# A helical minibinder against a Gallaecimonas DP-EP family protein

A phenylalanine at the end of a strand, just ahead of a loop rich in proline and asparagine, marked this site on a DP-EP family protein from Gallaecimonas. The starting binder had 92 residues and four helices.

Target sequence: MSDITTTSFSGILVNVIVDIDNNTGNCSFKYYLFNPNNPDNPVGEETSTITVNGPSVIIYNLYKAPEGMHFLGAASKTPYNGVIEQAFVNPTGSQIILEDLHVMEESASIHLIIGNSSNKLLLMSPDPQVINKGDIKCPPPGH

Starting binder sequence: MKKKSQEELIKEAISLFRKYQKNGFVTDKLSDEEIEDILNKVFEFNKIAELSEDEEKNARFLVELVREIVKKDEDDLIILLIIFLNELKKQQ

Predicted starting complex, target first:
């Protein structure tokens, strides 16, 4: 039995809930792994970390957020470490798609960037994390 | 370990997708025919990827498929894709 998403064609969707505490102005991000096998609980179980065993497409779906919020992009301090190859946002800004080509057995902390058309300051998520495990497509540098 | 036909897999994915629609998670208005067209392309990609030795090329092809799907500006298409990919994975 496989322990995580495997092999040549893998897709993962994570439902994102953004909440703002009106008393403090603090923002929280919660992540739920979409359940494609249980229509009665599609939001899924809470998770902040995605582990993949092969090339994957990881989609963050803005399931619930204050009105007008939308994805603008993603940021990483390690953009070339072989985990996330690209990130792109759908036309409505409701989904951001991460392309994990599984080049290196590494991890990446990804900051989701969220904006509001009326706000010149952006929100930045403190997580989530993507972890590549298992066989890689090319050897690490210095092979 | 009985493998399902392409037609069976697509019919099951549509049926499951409509359950998500009934529960309000999905609000799409795509016809079954439109969904079938999309899923036939995904199925063909999956067969090519399973047969290919070049995993990087296959992964980039997947990326292009996803880019085309998201261009349609219908968020529920991505949900459909994830449902179908999960059904395909069960066959492995």
């Amino acid at each position: 039995m496989s322990d995580i998403t495997t092999t040549s064609f893998s897709g993962i969707l994570v439902n994102v809930i953004v909440d703002i505490d009106n008393n403090t102005g603090n923002c929280s991000f919660k992540y739920y792994l979409f359940n494609p096998n249980n229509p009665d609980n599609p939001v899924g179980e809470e998770t902040s970390t995605i582990t993949v065993n092969g090339p994957s497409v990881i989609i963050y779906n803005l399931y619930k957020a204050p009105e007008g919020m939308h994805f603008l992009g993603a940021a990483s301090k390690t953009p070339y470490n072989g985990v996330i190859e690209q990130a792109f946002v759908n036309p409505t800004g409701s989904q951001i798609i991460l392309e994990d080509l599984h080049v290196m057995e590494e991890s990446a902390s990804i900051h989701l960037i969220i904006g509001n058309s009326s706000n010149k300051l952006l929100l930045m998520s403190p997580d989530p994390q993507v972890i590549n495990k298992g066989d890689i497509k090319c050897p690490p540098p210095g092979h | 370990m009985k493998k399902k036909s392409q037609e069976e897999l697509i019919k099951e994915a549509i049926s499951l997708f409509r359950k998500y629609q009934k529960n309000g998670f999905v609000t799409d208005k795509l016809s079954d025919e439109e969904i079938e067209d999309i899923l036939n392309k995904v199925f063909e990609f999956n067969k090519i990827a399973e047969l290919s030795e070049d995993e990087e090329k296959n992964a980039r092809f997947l990326v292009e498929l996803v880019r085309e799907i998201v261009k349609k500006d219908e968020d529920d298409l991505i949900i459909l894709l994830i449902i179908f990919l999960n059904e395909l994975k069960k066959q492995q």

Every structure and every effect on binding described here came from a model's predictions, and none was measured. Each variant was made from the working design, the best so far, and compared with it. Swaps always refer to binder residues.

## Helices 3 and 4 on the target's strands

The first variant was R67M/Q92L. Binder Arg67 had a salt bridge to target Glu99, a hydrogen bond to Gln86 and contact with Phe88, while binder Gln92 had no steady partner. The modelled interface was essentially unchanged, and the starting design stayed. Met67 lay against target Val57, Phe88, Ile97 and Glu99, so nonpolar packing may have offset the lost polar bonds.

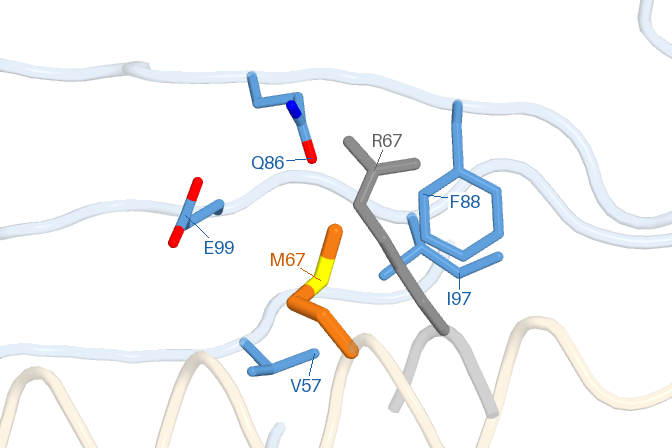
R67M beside target Val57, Gln86, Phe88, Ile97 and Glu99, with the old side chain gray, the new one orange and target residues blue. In every panel, a dashed line is a polar contact in that particular model; the text follows the consensus of the predictions, so the two can differ.

E56R/L62I changed Glu56, which made no lasting contact, and Leu62, which rested on target Phe9 and Val57. By the model, this variant was far less likely to bind. It could not be placed confidently, leaving open whether the charge reversal or isoleucine's branching near the helix backbone mattered.

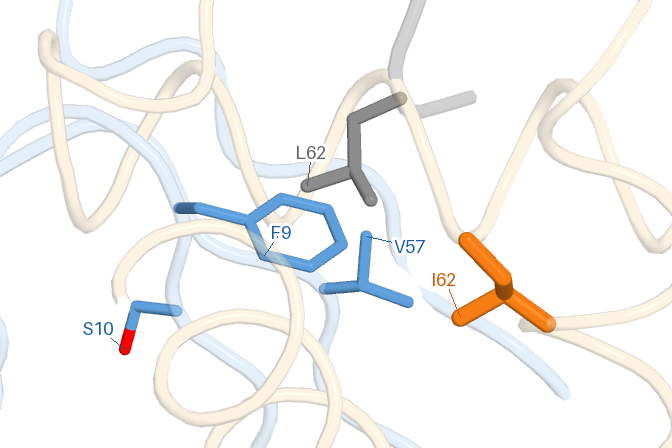
L62I near target Phe9, Ser10 and Val57, with the variant laid onto the earlier pose.

D75L/I82V altered helix 4. Asp75 had hydrogen-bonded to target Asn90, Thr92, Ser94 and Gln95, and Ile82 had touched target Gly11, Leu13, Phe34 and Ile59. The modelled interface improved greatly, and this became the working design. The binder shifted: Leu75 met target Asn61, Val82 kept all its partners but Ile59, and binder Leu9 and Phe43 reached target Thr5. A smaller side chain and one less charge to shield from water may have allowed better seating, though the swaps were not tested apart.

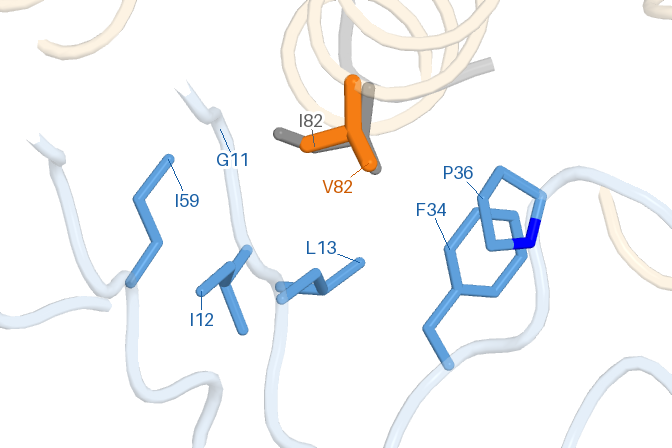
I82V among target Gly11, Leu13, Phe34 and Ile59.

In L62D/R67H, the outgoing leucine had touched target Phe9, and the arginine had engaged target Gln86, Phe88 and Glu99. The pair was expected to reduce affinity sharply. Asp62 hydrogen-bonded to target Ser8 but put a charge against Phe9's ring, probably a poor trade. His67 retained only Phe88.

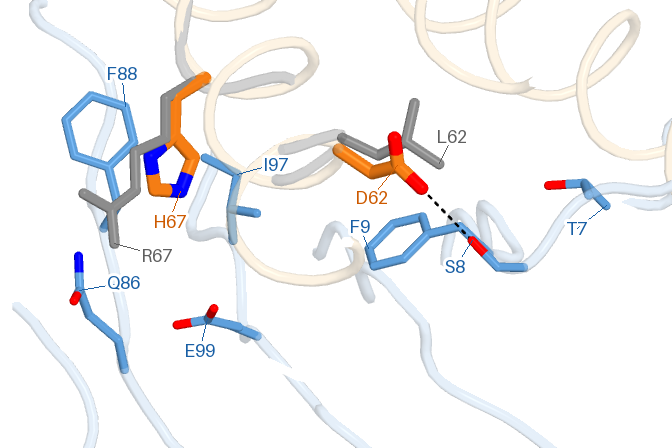
R67H and L62D with target Ser8, Phe9, Gln86, Phe88 and Glu99.

D54E/V82T lengthened a loop residue with no steady contact and replaced the valine facing target Gly11, Leu13 and Phe34. Binding became much less likely, by the model, and no reliable pose emerged. Threonine has valine's shape, but its hydroxyl may have been unwelcome in this nonpolar patch.

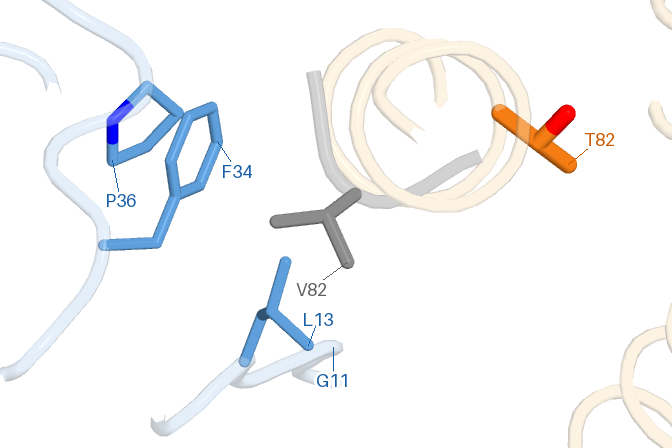
V82T near target Gly11, Leu13 and Phe34, with the variant laid onto the earlier pose.

K4F/R67H replaced Lys4, which only brushed target Thr5, and the arginine paired with target Glu99. The modelled interface deteriorated. Binder Phe4 found no steady partner, while His67 touched target Phe88 and hydrogen-bonded to Glu99. Histidine may have been too short to cover this surface as arginine or methionine did.

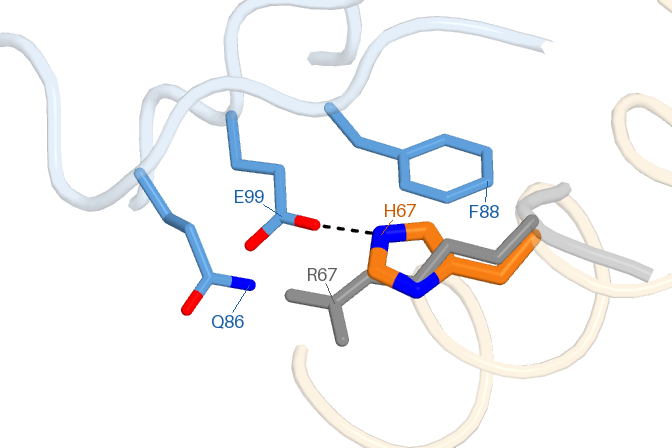
R67H beside target Gln86, Phe88 and Glu99.

## The flanking loops and the target's N-terminal stretch

D73N/V82L involved Asp73, which in the working design hydrogen-bonded to target Asn90 and Thr92 and lay against Pro91, and Val82, beside target Gly11, Leu13 and Phe34. A large loss of affinity was expected. Both new residues kept the same neighbours, but the bond to Thr92's backbone disappeared, as did binder contacts with target Thr5. The lost charge or leucine's extra bulk could have disturbed the seating.

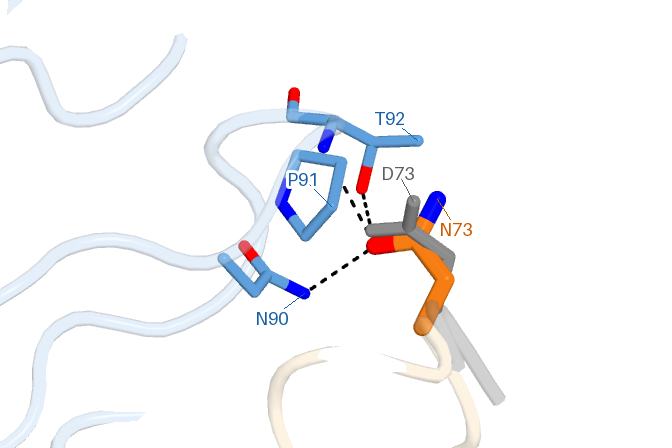
D73N at target Asn90, Pro91 and Thr92.

L16T/R60N removed a leucine resting on target Pro39 and an arginine that touched target Leu101 and formed a salt bridge with Glu85. The model made this variant far less likely to bind. The shorter replacements only grazed target Pro36 and Leu101, respectively, and binder Tyr20 lost bonds to the target backbone. Lost reach at either position was a plausible cause.

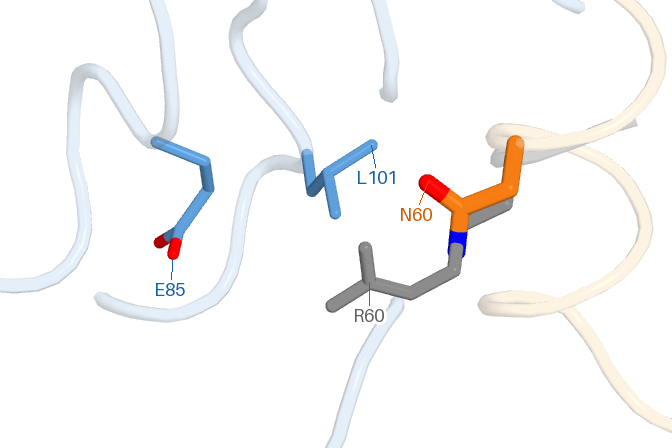
R60N near target Glu85 and Leu101.

K3Y/E87S changed two peripheral residues: Lys3 had skimmed target Thr5 and Thr6, and Glu87 had skimmed target Asn37. The modelled interface deteriorated markedly. Neither replacement held a contact, and hydrogen bonds from binder Tyr20 to target Asn37 and from binder Glu50 to target Ser8 vanished. The slight original contacts did not explain so large an effect.

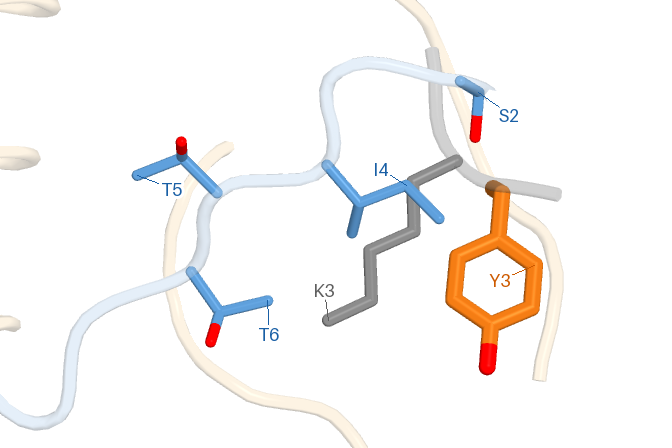
K3Y near target Ile4, Thr5 and Thr6.

L16I/N46Q exchanged the leucine on target Pro39 and an asparagine hydrogen-bonded to target Thr7 and the backbone of Thr6. Expected affinity stayed about level, so the working design was retained. Ile16 lightly touched target Pro36, and Gln46 moved onto target Ile4. Neither original interaction appeared indispensable.

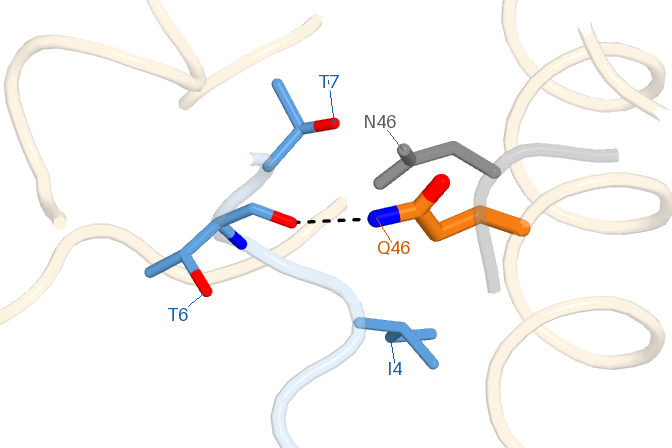
N46Q with target Ile4, Thr6 and Thr7.

K4R/I83L replaced the lysine near target Thr5 and an isoleucine lying on target Phe34 and Pro36. This variant was less likely to bind, by the model. Arg4 had no steady partner and Leu83 kept both of its own, so the local contacts offered little explanation.

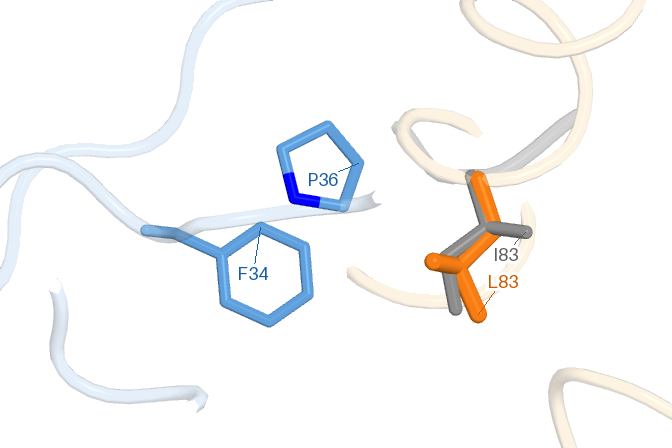
I83L against target Phe34 and Pro36.

V70A/Q91N shortened two side chains. Val70 had touched target Phe88, Asn90 and Ile97, and Gln91 had rested on target Thr5 and Thr6. The pair was expected to enhance affinity and joined D75L/I82V in the working design. Ala70 kept only Phe88, while binder Val66 picked up Ile97. Asn91 hydrogen-bonded to Thr5 and its backbone and, through its own backbone, to Thr6. Either these bonds or an easier fit of helix 3 could have supplied the gain.

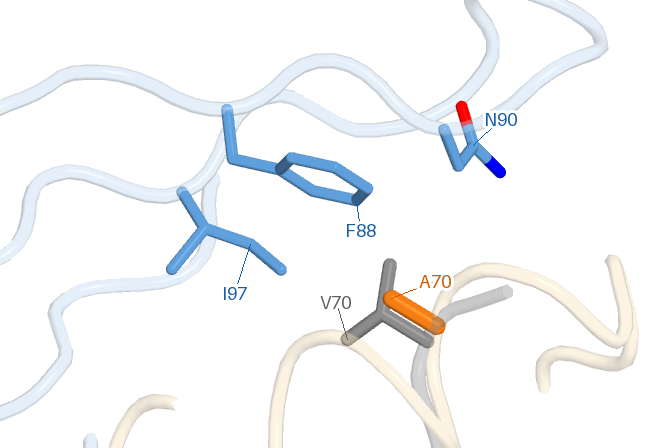
V70A beside target Phe88, Asn90 and Ile97.

## Around the rim of the site

A59N/R67K changed an alanine on target Phe9 and Pro55 and the arginine engaging target Phe88 and Glu99. By the model, binding was about as likely as before, and neither swap was kept. Asn59 held the same partners, while Lys67 lay along Phe88 and Ile97 without the salt bridge. As with methionine, a long flexible chain seemed sufficient.

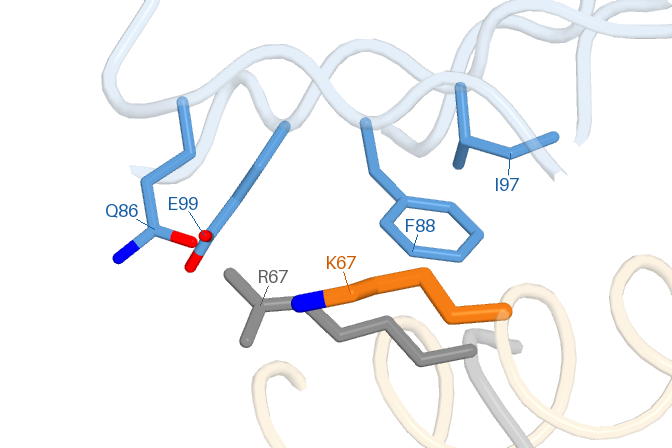
R67K with target Gln86, Phe88, Ile97 and Glu99.

Y20E/D73F altered two loop contacts. Tyr20 had nestled among target Phe34, Pro36, Asn38, Pro39 and Pro42, hydrogen-bonding to the backbone from Asn35 to Asn38. Asp73 had bonded to target Asn90 and Thr92. The modelled interface deteriorated severely, with no trustworthy pose. Glutamate lacks a ring to set against prolines, and phenylalanine lacks aspartate's hydrogen-bonding oxygens, so either could have been responsible.

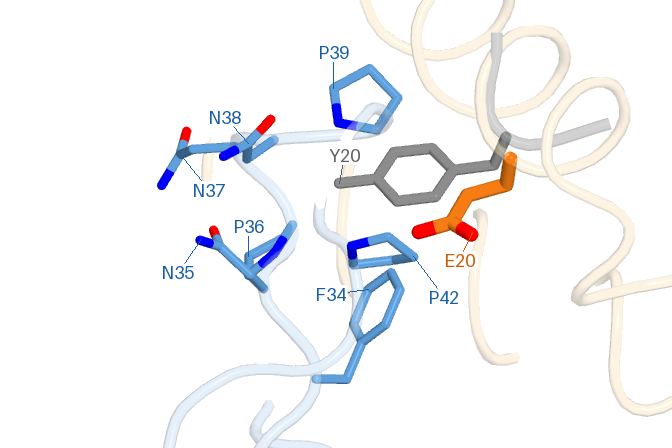
Y20E at the target loop from Phe34 to Pro42, with the variant laid onto the earlier pose.

K47L/L51V, in helix 2, replaced a lysine touching target Ile4 and a leucine with no regular partner. Affinity was expected to fall. Leu47 still touched Ile4 and Val51 stayed clear, but binder Leu88 lost its hold on target Thr6. Valine's weaker preference for helices may have contributed.

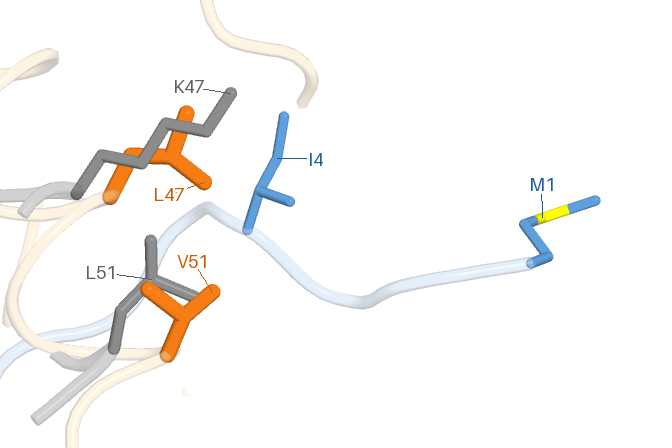
K47L and L51V near target Met1 and Ile4.

N46Y/D73N replaced the asparagine bonded to target Thr6's backbone and the aspartate bonded to target Asn90 and Thr92. The result was much less likely to bind, by the model. The pose moved, Tyr46 found no partner and Asn73 kept only target Pro91. This again suggested a preference for aspartate, although tyrosine's bulk might also have displaced the binder.

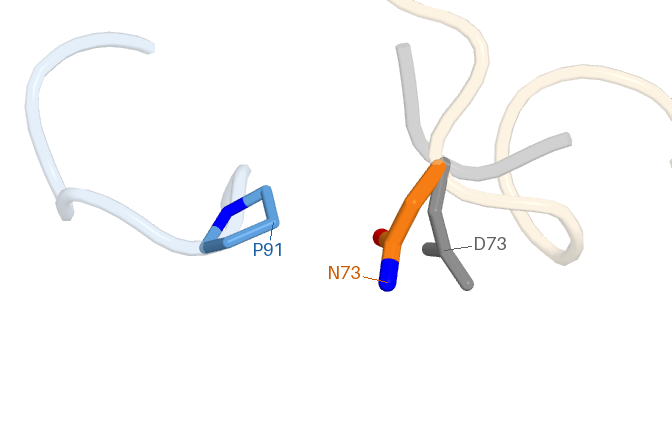
D73N near target Pro91, with the old binder laid onto the new pose.

S5T/L85M changed a serine grazing target Thr5 and a leucine on target Phe9. The modelled interface deteriorated. The new threonine made no steady contact, and although Met85 extended to target Ser10 and Gly11, binder contacts with target Thr5 and Thr6 were lost. The longer side chain may have nudged that stretch away.

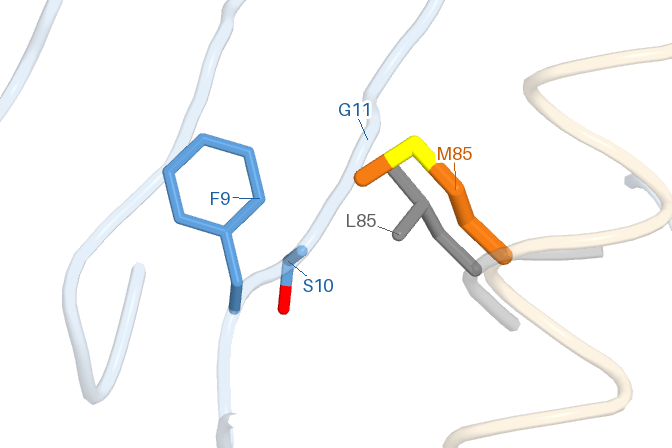
L85M along target Phe9, Ser10 and Gly11.

K4V/D73E replaced the lysine skimming target Thr5 and the aspartate at target Asn90, Pro91 and Thr92. These swaps were expected to reduce affinity substantially. Val4 brushed target Ile4, and Glu73 touched Thr92 without any hydrogen bonds. Since the charge was preserved, aspartate's shorter length probably mattered too.

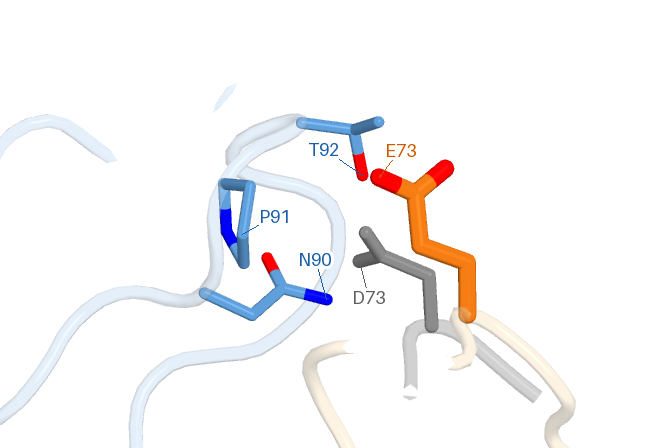
D73E beside target Asn90, Pro91 and Thr92.

Y20D/L51I exchanged the tyrosine in the target's proline-rich loop and Leu51, which lay off the interface. The model judged binding less likely. Asp20 touched only target Pro39 and made none of tyrosine's backbone bonds, the probable cause. New contacts from binder Phe25 to target Asn15 and Tyr63 may have cushioned the loss.

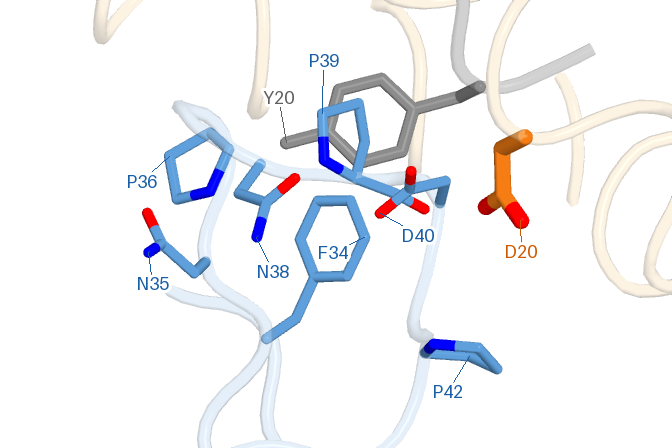
Y20D with target Phe34, Asn35, Pro36, Asn38, Pro39 and Pro42.

## What the site favored

The best design carried V70A/D75L/I82V/Q91N. It had a confidently predicted interface and was far more likely to bind than the start, by the model.

Final binder sequence: MKKKSQEELIKEAISLFRKYQKNGFVTDKLSDEEIEDILNKVFEFNKIAELSEDEEKNARFLVELVREIAKKDELDLIILLVIFLNELKKNQ

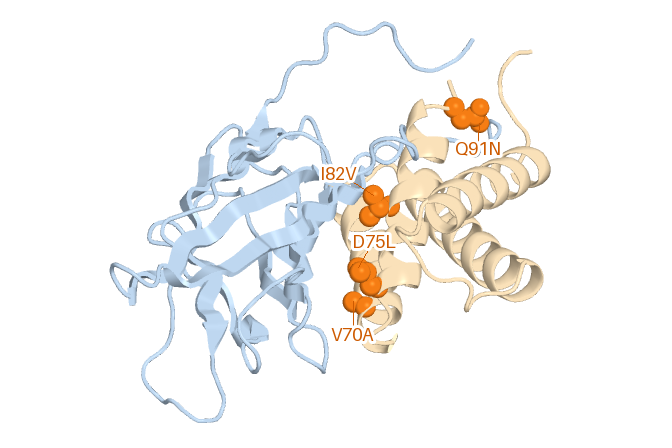
The final complex, with the target pale blue, the binder pale orange and side chains differing from the start as orange spheres.

Because swaps came in pairs, preferences at single positions remained inferences. The predictions favored a nonpolar centre, with binder Ile79, Val82 and Ile83 around target Phe34, and Leu62 and Leu85 on target Phe9. Around it they favored binder Tyr20 in the proline-rich loop, Asp73 at target Asn90 and Thr92, and Arg60 reaching target Leu101. Leucine at binder position 75, a small residue at 70 and Asn91 bonding to target Thr5 and Thr6 accompanied the gains. Position 67 accepted long, flexible side chains over target Phe88, with or without a salt bridge.

At binder positions, the predictions argued against polar or larger residues at 82, acids at 20 or 62, histidine at 67, and every replacement tried for Asp73, even those preserving its shape or its charge.